# Mutating a minibinder against an Arm DNA-binding domain

The target is an Arm DNA-binding domain-containing protein from Enterobacterales: MPLNDTQIRNYKPNEKLYKRADGLGLYIQVNPNGSKHWYRKYSFQGKETRASYGRYPQVSLADARKMRDADIALLAKGINPNTERQSKKRSPKYR

The starting design is an 87-residue minibinder: HVSIEELIKEAEELLKIIKKYGLDKYKDLYNTVKEIYDELKEIYDEEHGHGHHHPPYHEDDPEFLEDLKTILKILAEIIKDLIASSQ

This is the structural model for those sequences.
């Protein structure tokens, strides 16, 4: 069941963290301290792993979905999105 | 403007093309399209498989279906490129 911004804005913290799925492995995690973080559960070469997309609301639902879609495209090409994201954090040689 | 039936048909066609051109050697490609197909089928079956307690949630979120259309279009281009490079 896909999420909407009204639902996400109204999620309240609980004693334990909880998760609410949007689709295709994307979910928001609501932590006990009230912070909300985007993650995506995915498999690469038979190994289950998780991507972190950042904190709500700085990363919106639309932003998280775009990041998911970009990662899906990388997976289709046989590229691990987490590895690709880490290599992009290394600055290109700049002169 | 995007129907779930159209998306299912597109995903199904991509799966057939992957097998036809031997692209199932790219296991992550096949699994990615298969996951989208399976999720769409699950949504469709919930809307049409239970006549008594069927909530129509997906008709109220057209952005979700448009997003899946975009993903399938991207995947179709990747498949097209792989076919071209494998001639």
């Amino acid at each position: 069941m896909p999420l909407n911004d009204t639902q996400i804005r109204n999620y309240k913290p609980n004693e334990k963290l909880y998760k609410r799925a949007d689709g295709l492995g994307l979910y928001i995690q609501v932590n006990p301290n009230g912070s909300k973080h985007w993650y995506r559960k995915y498999s690469f070469q038979g190994k289950e792993t998780r991507a972190s997309y950042g904190r709500y609301p700085q990363v919106s639902l639309a932003d998280a979905r775009k990041m998911r879609d970009a990662d899906i495209a990388l997976l289709a090409k046989g590229i691990n999105p987490n590895t690709e994201r880490q290599s992009k954090k290394r600055s290109p040689k700049y002169r | 403007h995007v129907s779930i039936e159209e998306l299912i048909k597109e995903a199904e066609e991509l799966l057939k093309i992957i097998k036809k051109y031997g692209l199932d050697k790219y296991k992550d490609l096949y699994n990615t399209v298969k996951e989208i197909y399976d999720e769409l089928k699950e949504i469709y079956d919930e809307e049409h498989g239970h006549g008594h307690h069927h909530p129509p949630y997906h008709e109220d979120d057209p952005e979700f279906l448009e997003d899946l259309k975009t993903i399938l279009k991207i995947l179709a281009e990747i498949i097209k490129d792989l076919i071209a490079s494998s001639q």

The site on the target combines a helical face (Arg65, Arg68, Asp69, Ile72, Ala73, Ala76, Lys77), a patch around Leu24, the region around Phe44 and Gln45, and the N-terminal Met1 and Pro2. The binder meets it with helices 2 and 3 and the loop between them.

All structures and binding effects here are computed predictions, with no laboratory measurement behind them. Each trial mutates the best design so far and is compared with it. Mutations are always in the binder, and target residues are identified as such.

## Trial 1

Is the I36V + Y57E + D60Q variant predicted to bind worse than the starting design?

Result: No, it is predicted to bind better, and all three mutations are carried forward.

On helix 2, the smaller Val36 rests against target Leu24 just as Ile36 does. In the loop, Glu57 gives up the contact that Tyr57 makes with target Met1, and position 60 has no lasting contact either way. These contacts do not explain the gain, and no single mutation can take the credit.

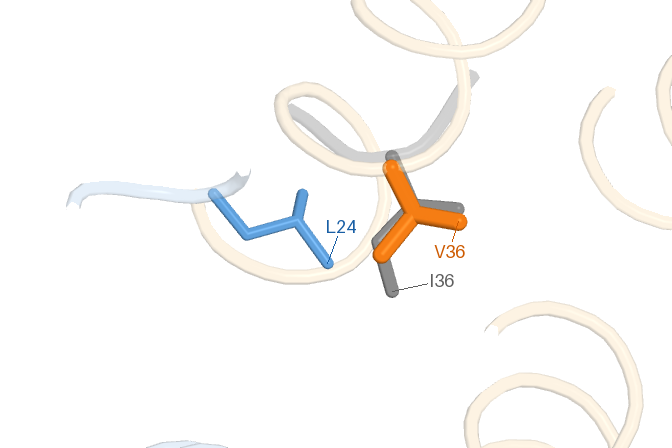
I36V beside target Leu24, with the old side chain gray, the new one orange and target residues blue. Throughout, dashed lines are the polar contacts of just the one model drawn; only those that persist from model to model count as bonds in the text.

## Trial 2

Is A76I expected to raise affinity?

Result: No, it lowers predicted affinity and is dropped.

Binder position 76, on helix 3, does not engage the target as alanine or isoleucine. The contacts offer no explanation, though the bulkier, branched side chain may fit less well within the binder.

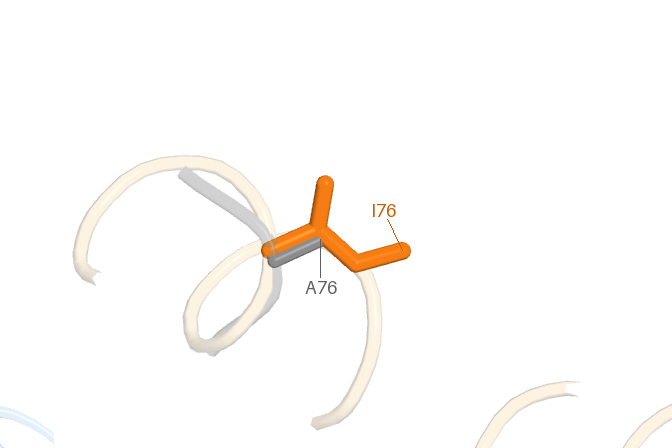
A76I, with no target residue near enough to be drawn.

## Trial 3

How does E35D + F64N + I78L look for binding?

Result: Very poor. Predicted binding deteriorates sharply, and the set is discarded.

Before the change, Glu35 on helix 2 forms a salt bridge with target Arg40. On helix 3, Phe64 lies against target Pro2, and Ile78 against target Ala73, Ala76 and Lys77. The variant cannot be placed reliably on the target. Swapping a hydrophobic ring for polar asparagine is the largest chemical change, but the shorter acid or reshaped side chain could also contribute.

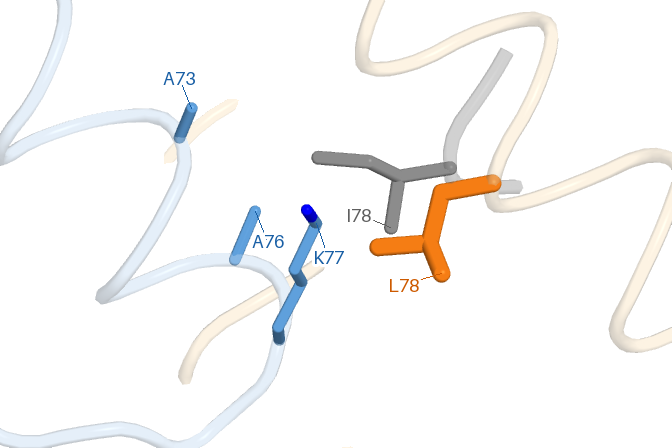
I78L with target Ala73, Ala76 and Lys77.

## Trial 4

Does the model have D28H binding more tightly or more loosely than the best design so far?

Result: More loosely, so Asp28 stays.

Asp28, on helix 2, sits against target Phe44 and hydrogen-bonds to the backbone of target Gln45. Histidine still touches Phe44 and reaches target Gly78, but the hydrogen bond disappears. A compact carboxylate is a good acceptor for a backbone NH, which may be why the extra contact does not compensate.

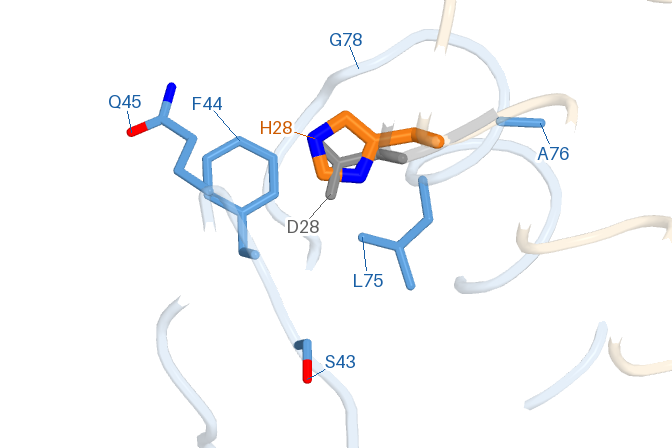
D28H with nearby target residues, including Phe44, Gln45 and Gly78.

## Trial 5

How does D28H + I43M + F64M rate as a change to binding?

Result: Most likely harmful, according to the prediction, and it is not kept.

The binder adopts a different pose. His28 holds neither target Phe44 nor Gln45, and Met64 lacks the contact of Phe64 with target Pro2. Position 43, on helix 2, is off the interface throughout. Since D28H is unfavorable alone, this trial says little about either methionine.

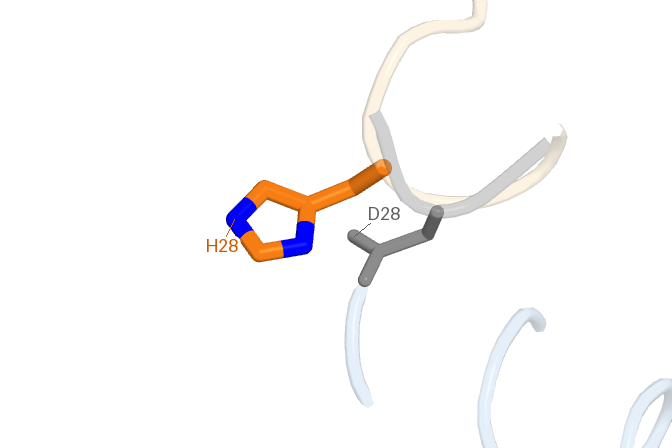
D28H with the old binder laid onto the new pose, where no target residue is close enough to draw.

## Trial 6

Is the E39L + F64E + I71W variant expected to bind worse than the best design so far?

Result: Yes, far worse in the model, and none of the three is kept.

Glu39 on helix 2 normally lies against target Gly23 and Leu24, Phe64 against target Pro2, and Ile71 on helix 3 against target Asp69 and Ile72. No dependable complex emerges for the variant. A charge at 64 or an oversized ring at 71 could each disrupt packing, but the effects cannot be separated.

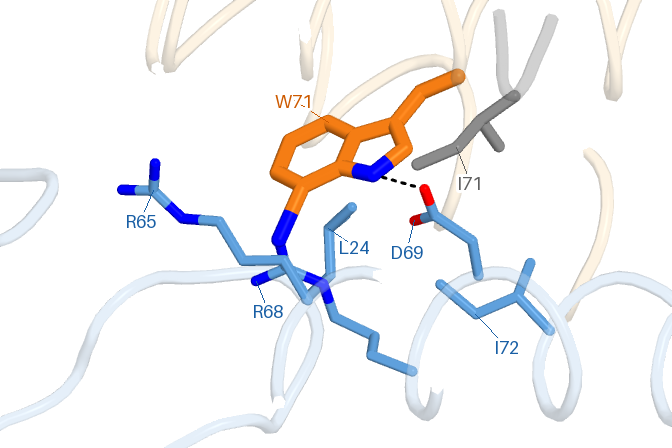
I71W with target Leu24, Arg65, Arg68, Asp69 and Ile72.

## Trial 7

Is F64K predicted to be an affinity-raising substitution?

Result: No, predicted affinity falls steeply, and Phe64 remains.

This mutation alone leaves the binder without a convincing pose. Lysine replaces the ring that covers target Pro2 and brings positive charge near target Arg65 and Arg68. Repulsion is possible, but variants with asparagine or glutamate here fare similarly, so the simpler inference is that position 64 needs a hydrophobic side chain.

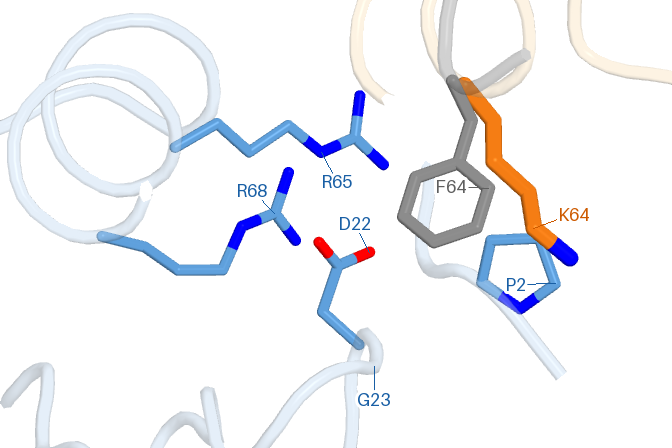
F64K with target Pro2, Asp22, Gly23, Arg65 and Arg68.

## Trial 8

How does L82Y look for binding?

Result: Promising. Predicted binding improves, and Tyr82 joins the best design so far.

Leu82, toward the end of helix 3, makes no persistent contact with the target. Tyrosine is longer and carries a hydroxyl, and it forms a hydrogen bond to the backbone of target Ala76. This new bond at the edge of the site probably accounts for the gain.

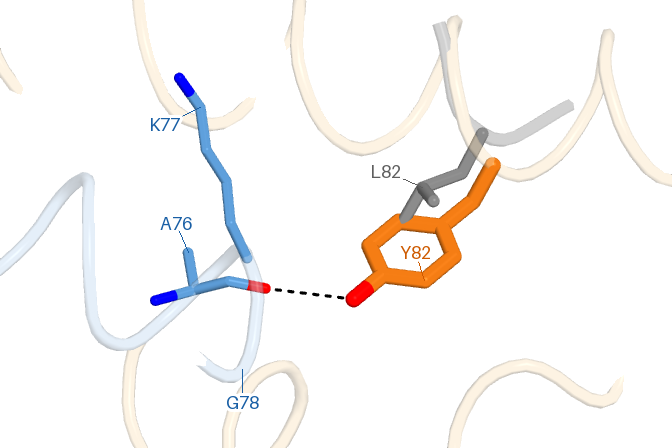
L82Y with target Ala76, Lys77 and Gly78.

## Trial 9

Is E35Y + Y82E predicted to bind more tightly or more loosely than the best design so far?

Result: Neither. It is predicted to bind about as well and is not adopted.

Glu35 only grazes target Leu24 and Arg40, whereas Tyr35 rests on Leu24 and hydrogen-bonds to the backbone of target Leu24 and Gly25. Glu82 loses the bond to target Ala76.

Helix 2 also changes partners. Asp28 leaves target Phe44 and Gln45 for Gly78, Leu29 trades its packing on target Ala76 for a backbone hydrogen bond, and Thr32 bonds to that same residue's backbone. Gains and losses may cancel.

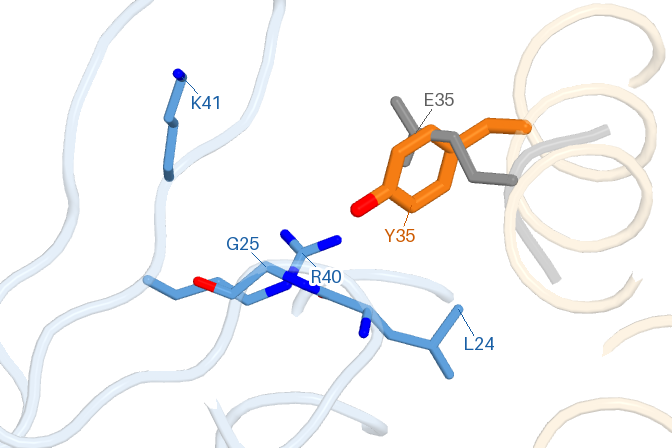
E35Y with target Leu24, Gly25, Arg40 and Lys41.

## Trial 10

How does D67A rate as a change to binding?

Result: Most likely neutral, by the prediction, so Asp67 is retained.

Asp67, on helix 3, forms a salt bridge with target Arg68 but also sits near the negative charge of target Asp69. Alanine merely brushes Arg68, and Val36 loses its contact with target Leu24. Removing an attraction and a repulsion together plausibly leaves little net change.

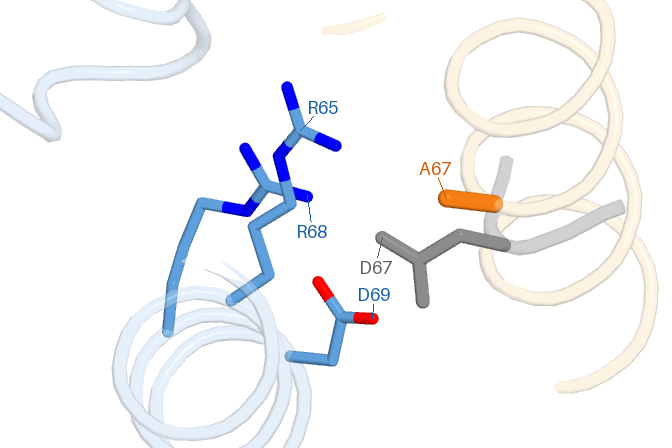
D67A with target Arg65, Arg68 and Asp69.

## Trial 11

Is the D67Y + L75Y variant modelled as binding worse than the best design so far?

Result: Yes, much worse, and both mutations are discarded.

Asp67 pairs with target Arg68, while Leu75, also on helix 3, lightly touches target Ile72 and Ala76. With two tyrosines, the model finds no trustworthy arrangement. Losing the salt bridge is tolerated in trial 10, so crowding by one or both rings is the likelier cause.

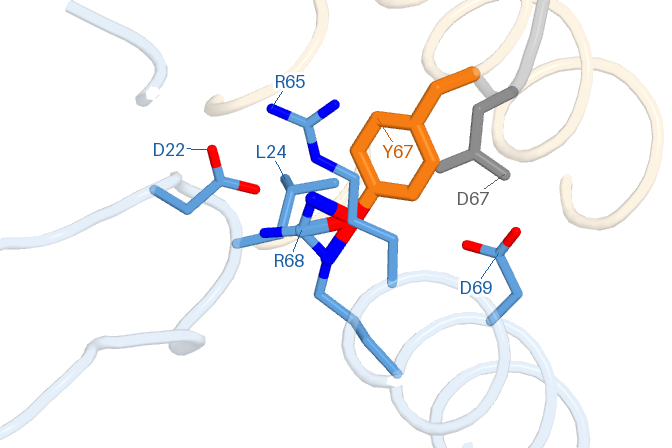
D67Y with nearby target residues, including Arg65, Arg68 and Asp69.

## Trial 12

Is T32A + E59Q + P62K expected to raise affinity?

Result: No, predicted affinity is about the same, and the set is not carried forward.

Thr32, on helix 2, sits against target Ala76, while the smaller alanine only skims target Ile72 and Ala76. Glu39 also loses touch with target Gly23. Loop position 59 and helix 3 position 62 have no regular target partner before or after. The thinner packing has no evident cost in this combination.

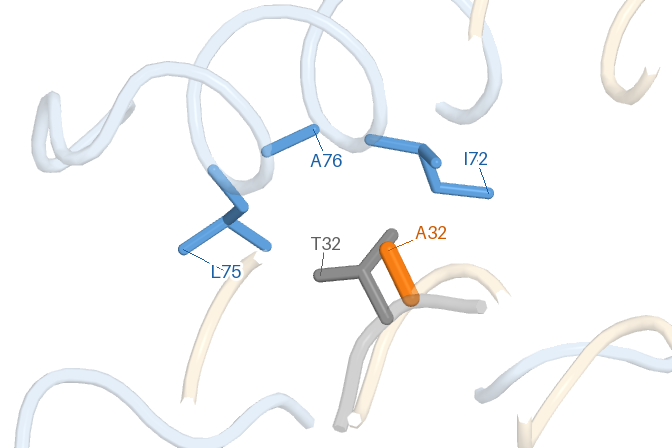
T32A with target Ile72, Leu75 and Ala76.

## Trial 13

How does Y44K + D45N + E47Y look for binding?

Result: Unremarkable. Predicted binding is essentially unchanged, and the best design so far stands.

All three positions are on helix 2. Binder residues 44 and 45 do not engage the target in either form, and Tyr47 loses only the faint contact of Glu47 with target Met1. This stretch seems to contribute little to the interface.

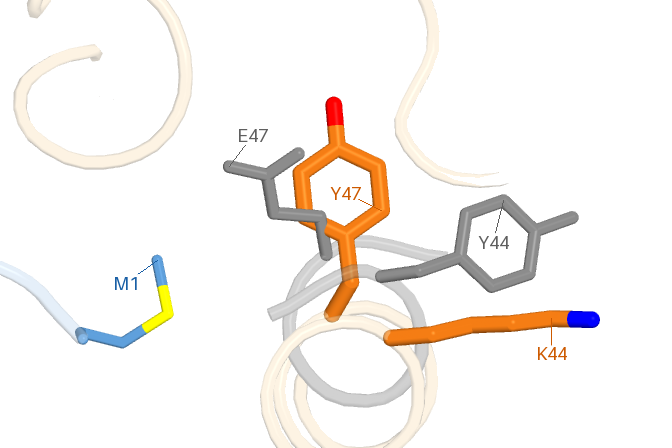
E47Y and Y44K with target Met1.

## Trial 14

Does the model have L29M + E39L + E46M binding more tightly or more loosely than the best design so far?

Result: More loosely, so these helix 2 mutations are dropped.

Met29 keeps the contact of Leu29 with target Ala76. Leu39 stays against target Leu24 but loses Gly23. Met46 still touches target Met1, but cannot make the hydrogen bond that Glu46 forms with its backbone. Replacing the glutamates with hydrophobic residues gains no new partners and may cost useful ones, though no mutation is isolated.

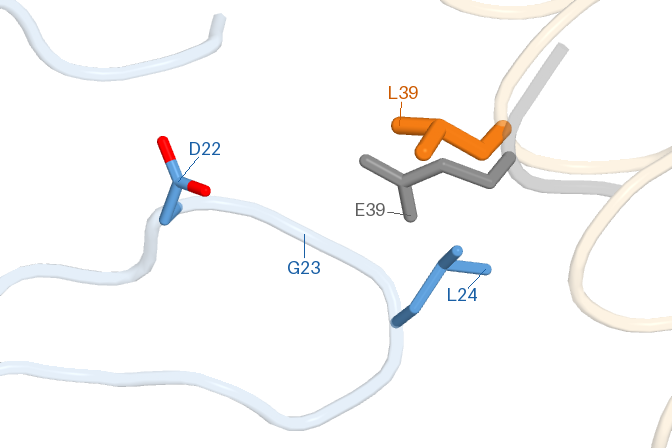
E39L with target Asp22, Gly23 and Leu24.

## Trial 15

How does E59G + F64M rate as a change to binding?

Result: Most likely beneficial, according to the prediction, and both mutations enter the best design so far.

Met64 keeps the hydrophobic contact with target Pro2, though not the one Phe64 makes with target Arg65. Gly59 lightly touches target Met1, which Glu59 does not. Asp61 gains contact with target Pro2, while Val36 slips off target Leu24.

Glycine's flexibility may help the loop settle against the target's N-terminus, but the credit belongs to the pair. F64M also appears in the unfavorable trial 5, so its effect alone is unknown.

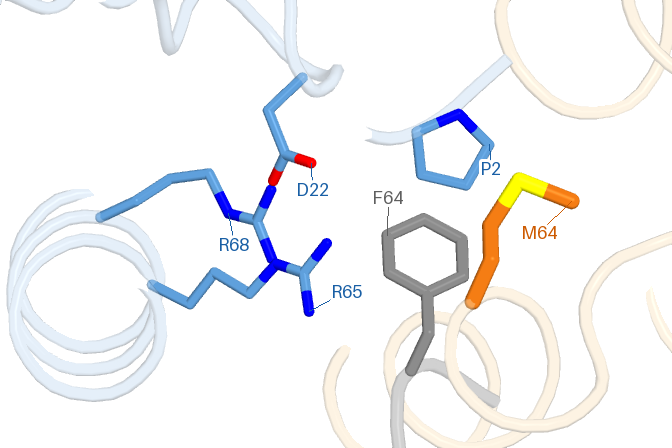
F64M with target Pro2, Asp22, Arg65 and Arg68.

## Trial 16

Is the T32A + E63D variant predicted to bind worse than the best design so far?

Result: Yes, predicted binding is worse, and neither mutation is kept.

Ala32 still meets target Ala76, with less side chain than threonine offers. On helix 3, the shorter Asp63 loses the marginal contact of Glu63 with target Arg65. Glu35 gains a salt bridge with target Arg40, so the contacts do not clearly explain the decline.

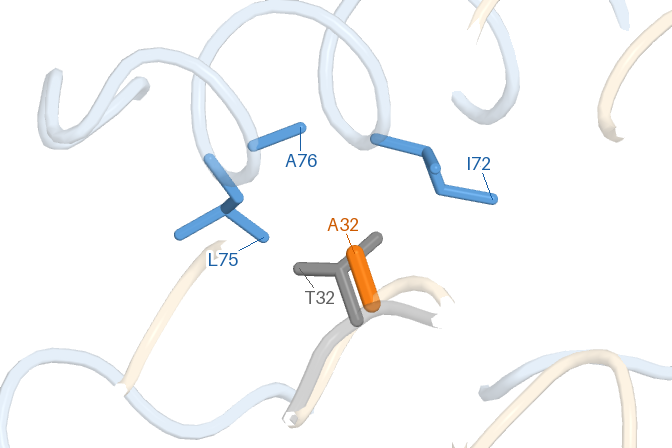
T32A beside target Ile72, Leu75 and Ala76.

## Trial 17

Is D28H + Y30K + K69V expected to raise affinity?

Result: No, it reduces predicted affinity and is set aside.

His28 leaves target Phe44 and Gln45, including the backbone hydrogen bond, for target Lys77 and Gly78. Binder positions 30 (helix 2) and 69 (helix 3) remain off the interface. Ile74 gains target Ala73, but Leu29, Asp61 and Leu68 lose target Ala76, Pro2 and Leu24, respectively. As in trials 4 and 5, losing the Asp28 anchor is a plausible cause.

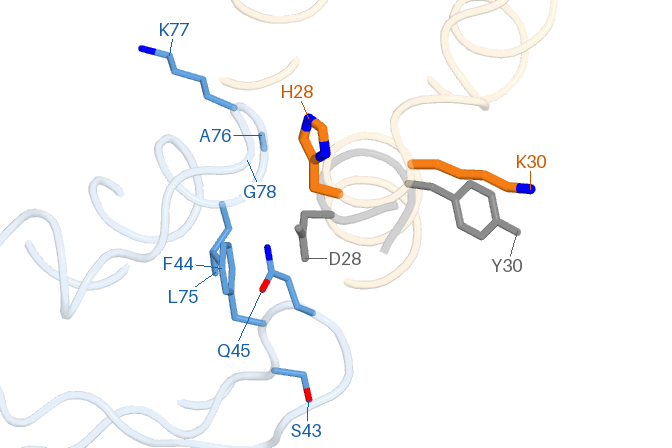
D28H and Y30K with nearby target residues, including Phe44, Gln45, Lys77 and Gly78.

## Trial 18

How does T32A alone look for binding?

Result: Poor. Predicted binding deteriorates, so Thr32 stays.

Threonine's packing on target Ala76 dwindles to slight contacts with target Ile72 and Ala76. Asp28 also stops packing against target Gln45, and Asp61 against target Pro2. Threonine probably helps seat helix 2 in this design. The neutral outcome of trial 12, with other mutations on an earlier design, suggests that its value depends on context.

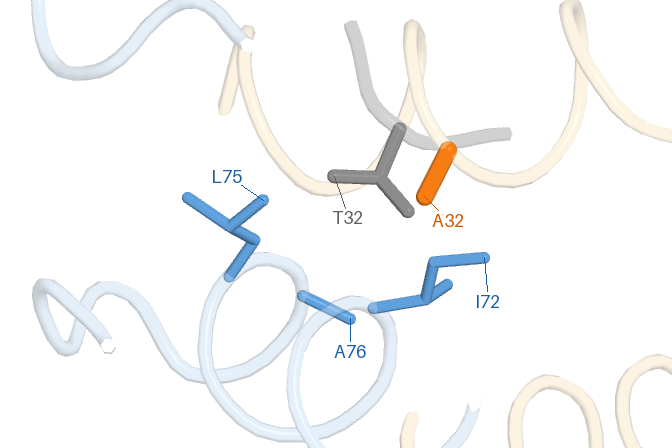
T32A near target Ile72, Leu75 and Ala76.

## Trial 19

Is I71D predicted to bind more tightly or more loosely than the best design so far?

Result: Far more loosely, and Ile71 is retained.

Ile71 nestles against target Asp69 and Ile72, and with aspartate there the model gives no credible pose. The mutation removes hydrophobic surface and puts a negative charge beside an acidic target residue. Both probably contribute.

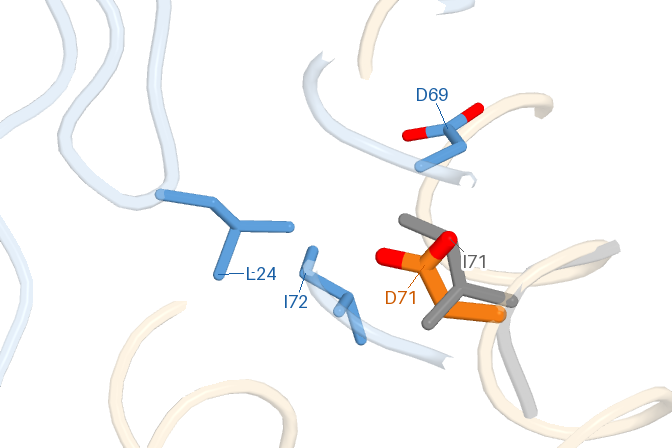
I71D laid onto the earlier design's pose, with target Leu24, Asp69 and Ile72.

## The best design overall

The design from trial 15 is the best, carrying I36V + Y57E + E59G + D60Q + F64M + L82Y. It is predicted to bind far better than the starting design, and its interface is modelled with confidence.

Its sequence is: HVSIEELIKEAEELLKIIKKYGLDKYKDLYNTVKEVYDELKEIYDEEHGHGHHHPPEHGQDPEMLEDLKTILKILAEIIKDYIASSQ

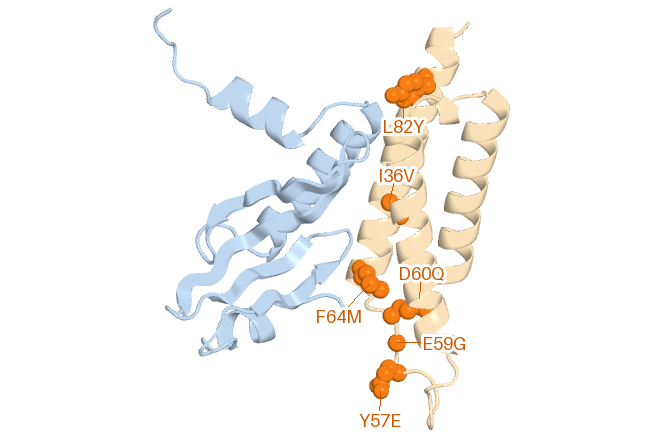
The whole final complex, with the target pale blue, the binder pale orange and side chains that differ from the start as orange spheres.

## What this target wants from a binder

The predictions favor hydrophobic side chains on helix 3: methionine or phenylalanine at 64 against target Pro2, and isoleucine at 71 against target Asp69 and Ile72. Leu68 covers target Leu24, and Ile78 meets target Ala73, Ala76 and Lys77, though neither is tested alone. The same is true of Leu29 on target Ala76, Glu39 on target Leu24 and Asp61 on target Pro2.

Around this core, they favor polar groups that reach the target's backbone: aspartate at 28 for target Gln45 and tyrosine at 82 for target Ala76. Threonine at 32 is preferred over alanine in the final design. The salt bridge from Asp67 appears dispensable, and binder positions 44, 45 and 47 seem tolerant.

The predictions disfavor polar or charged residues at 64, aspartate at 71, histidine at 28 and isoleucine at binder position 76. Large aromatic rings at 67, 71 or 75 also warrant caution, although they appear only in combination with other mutations.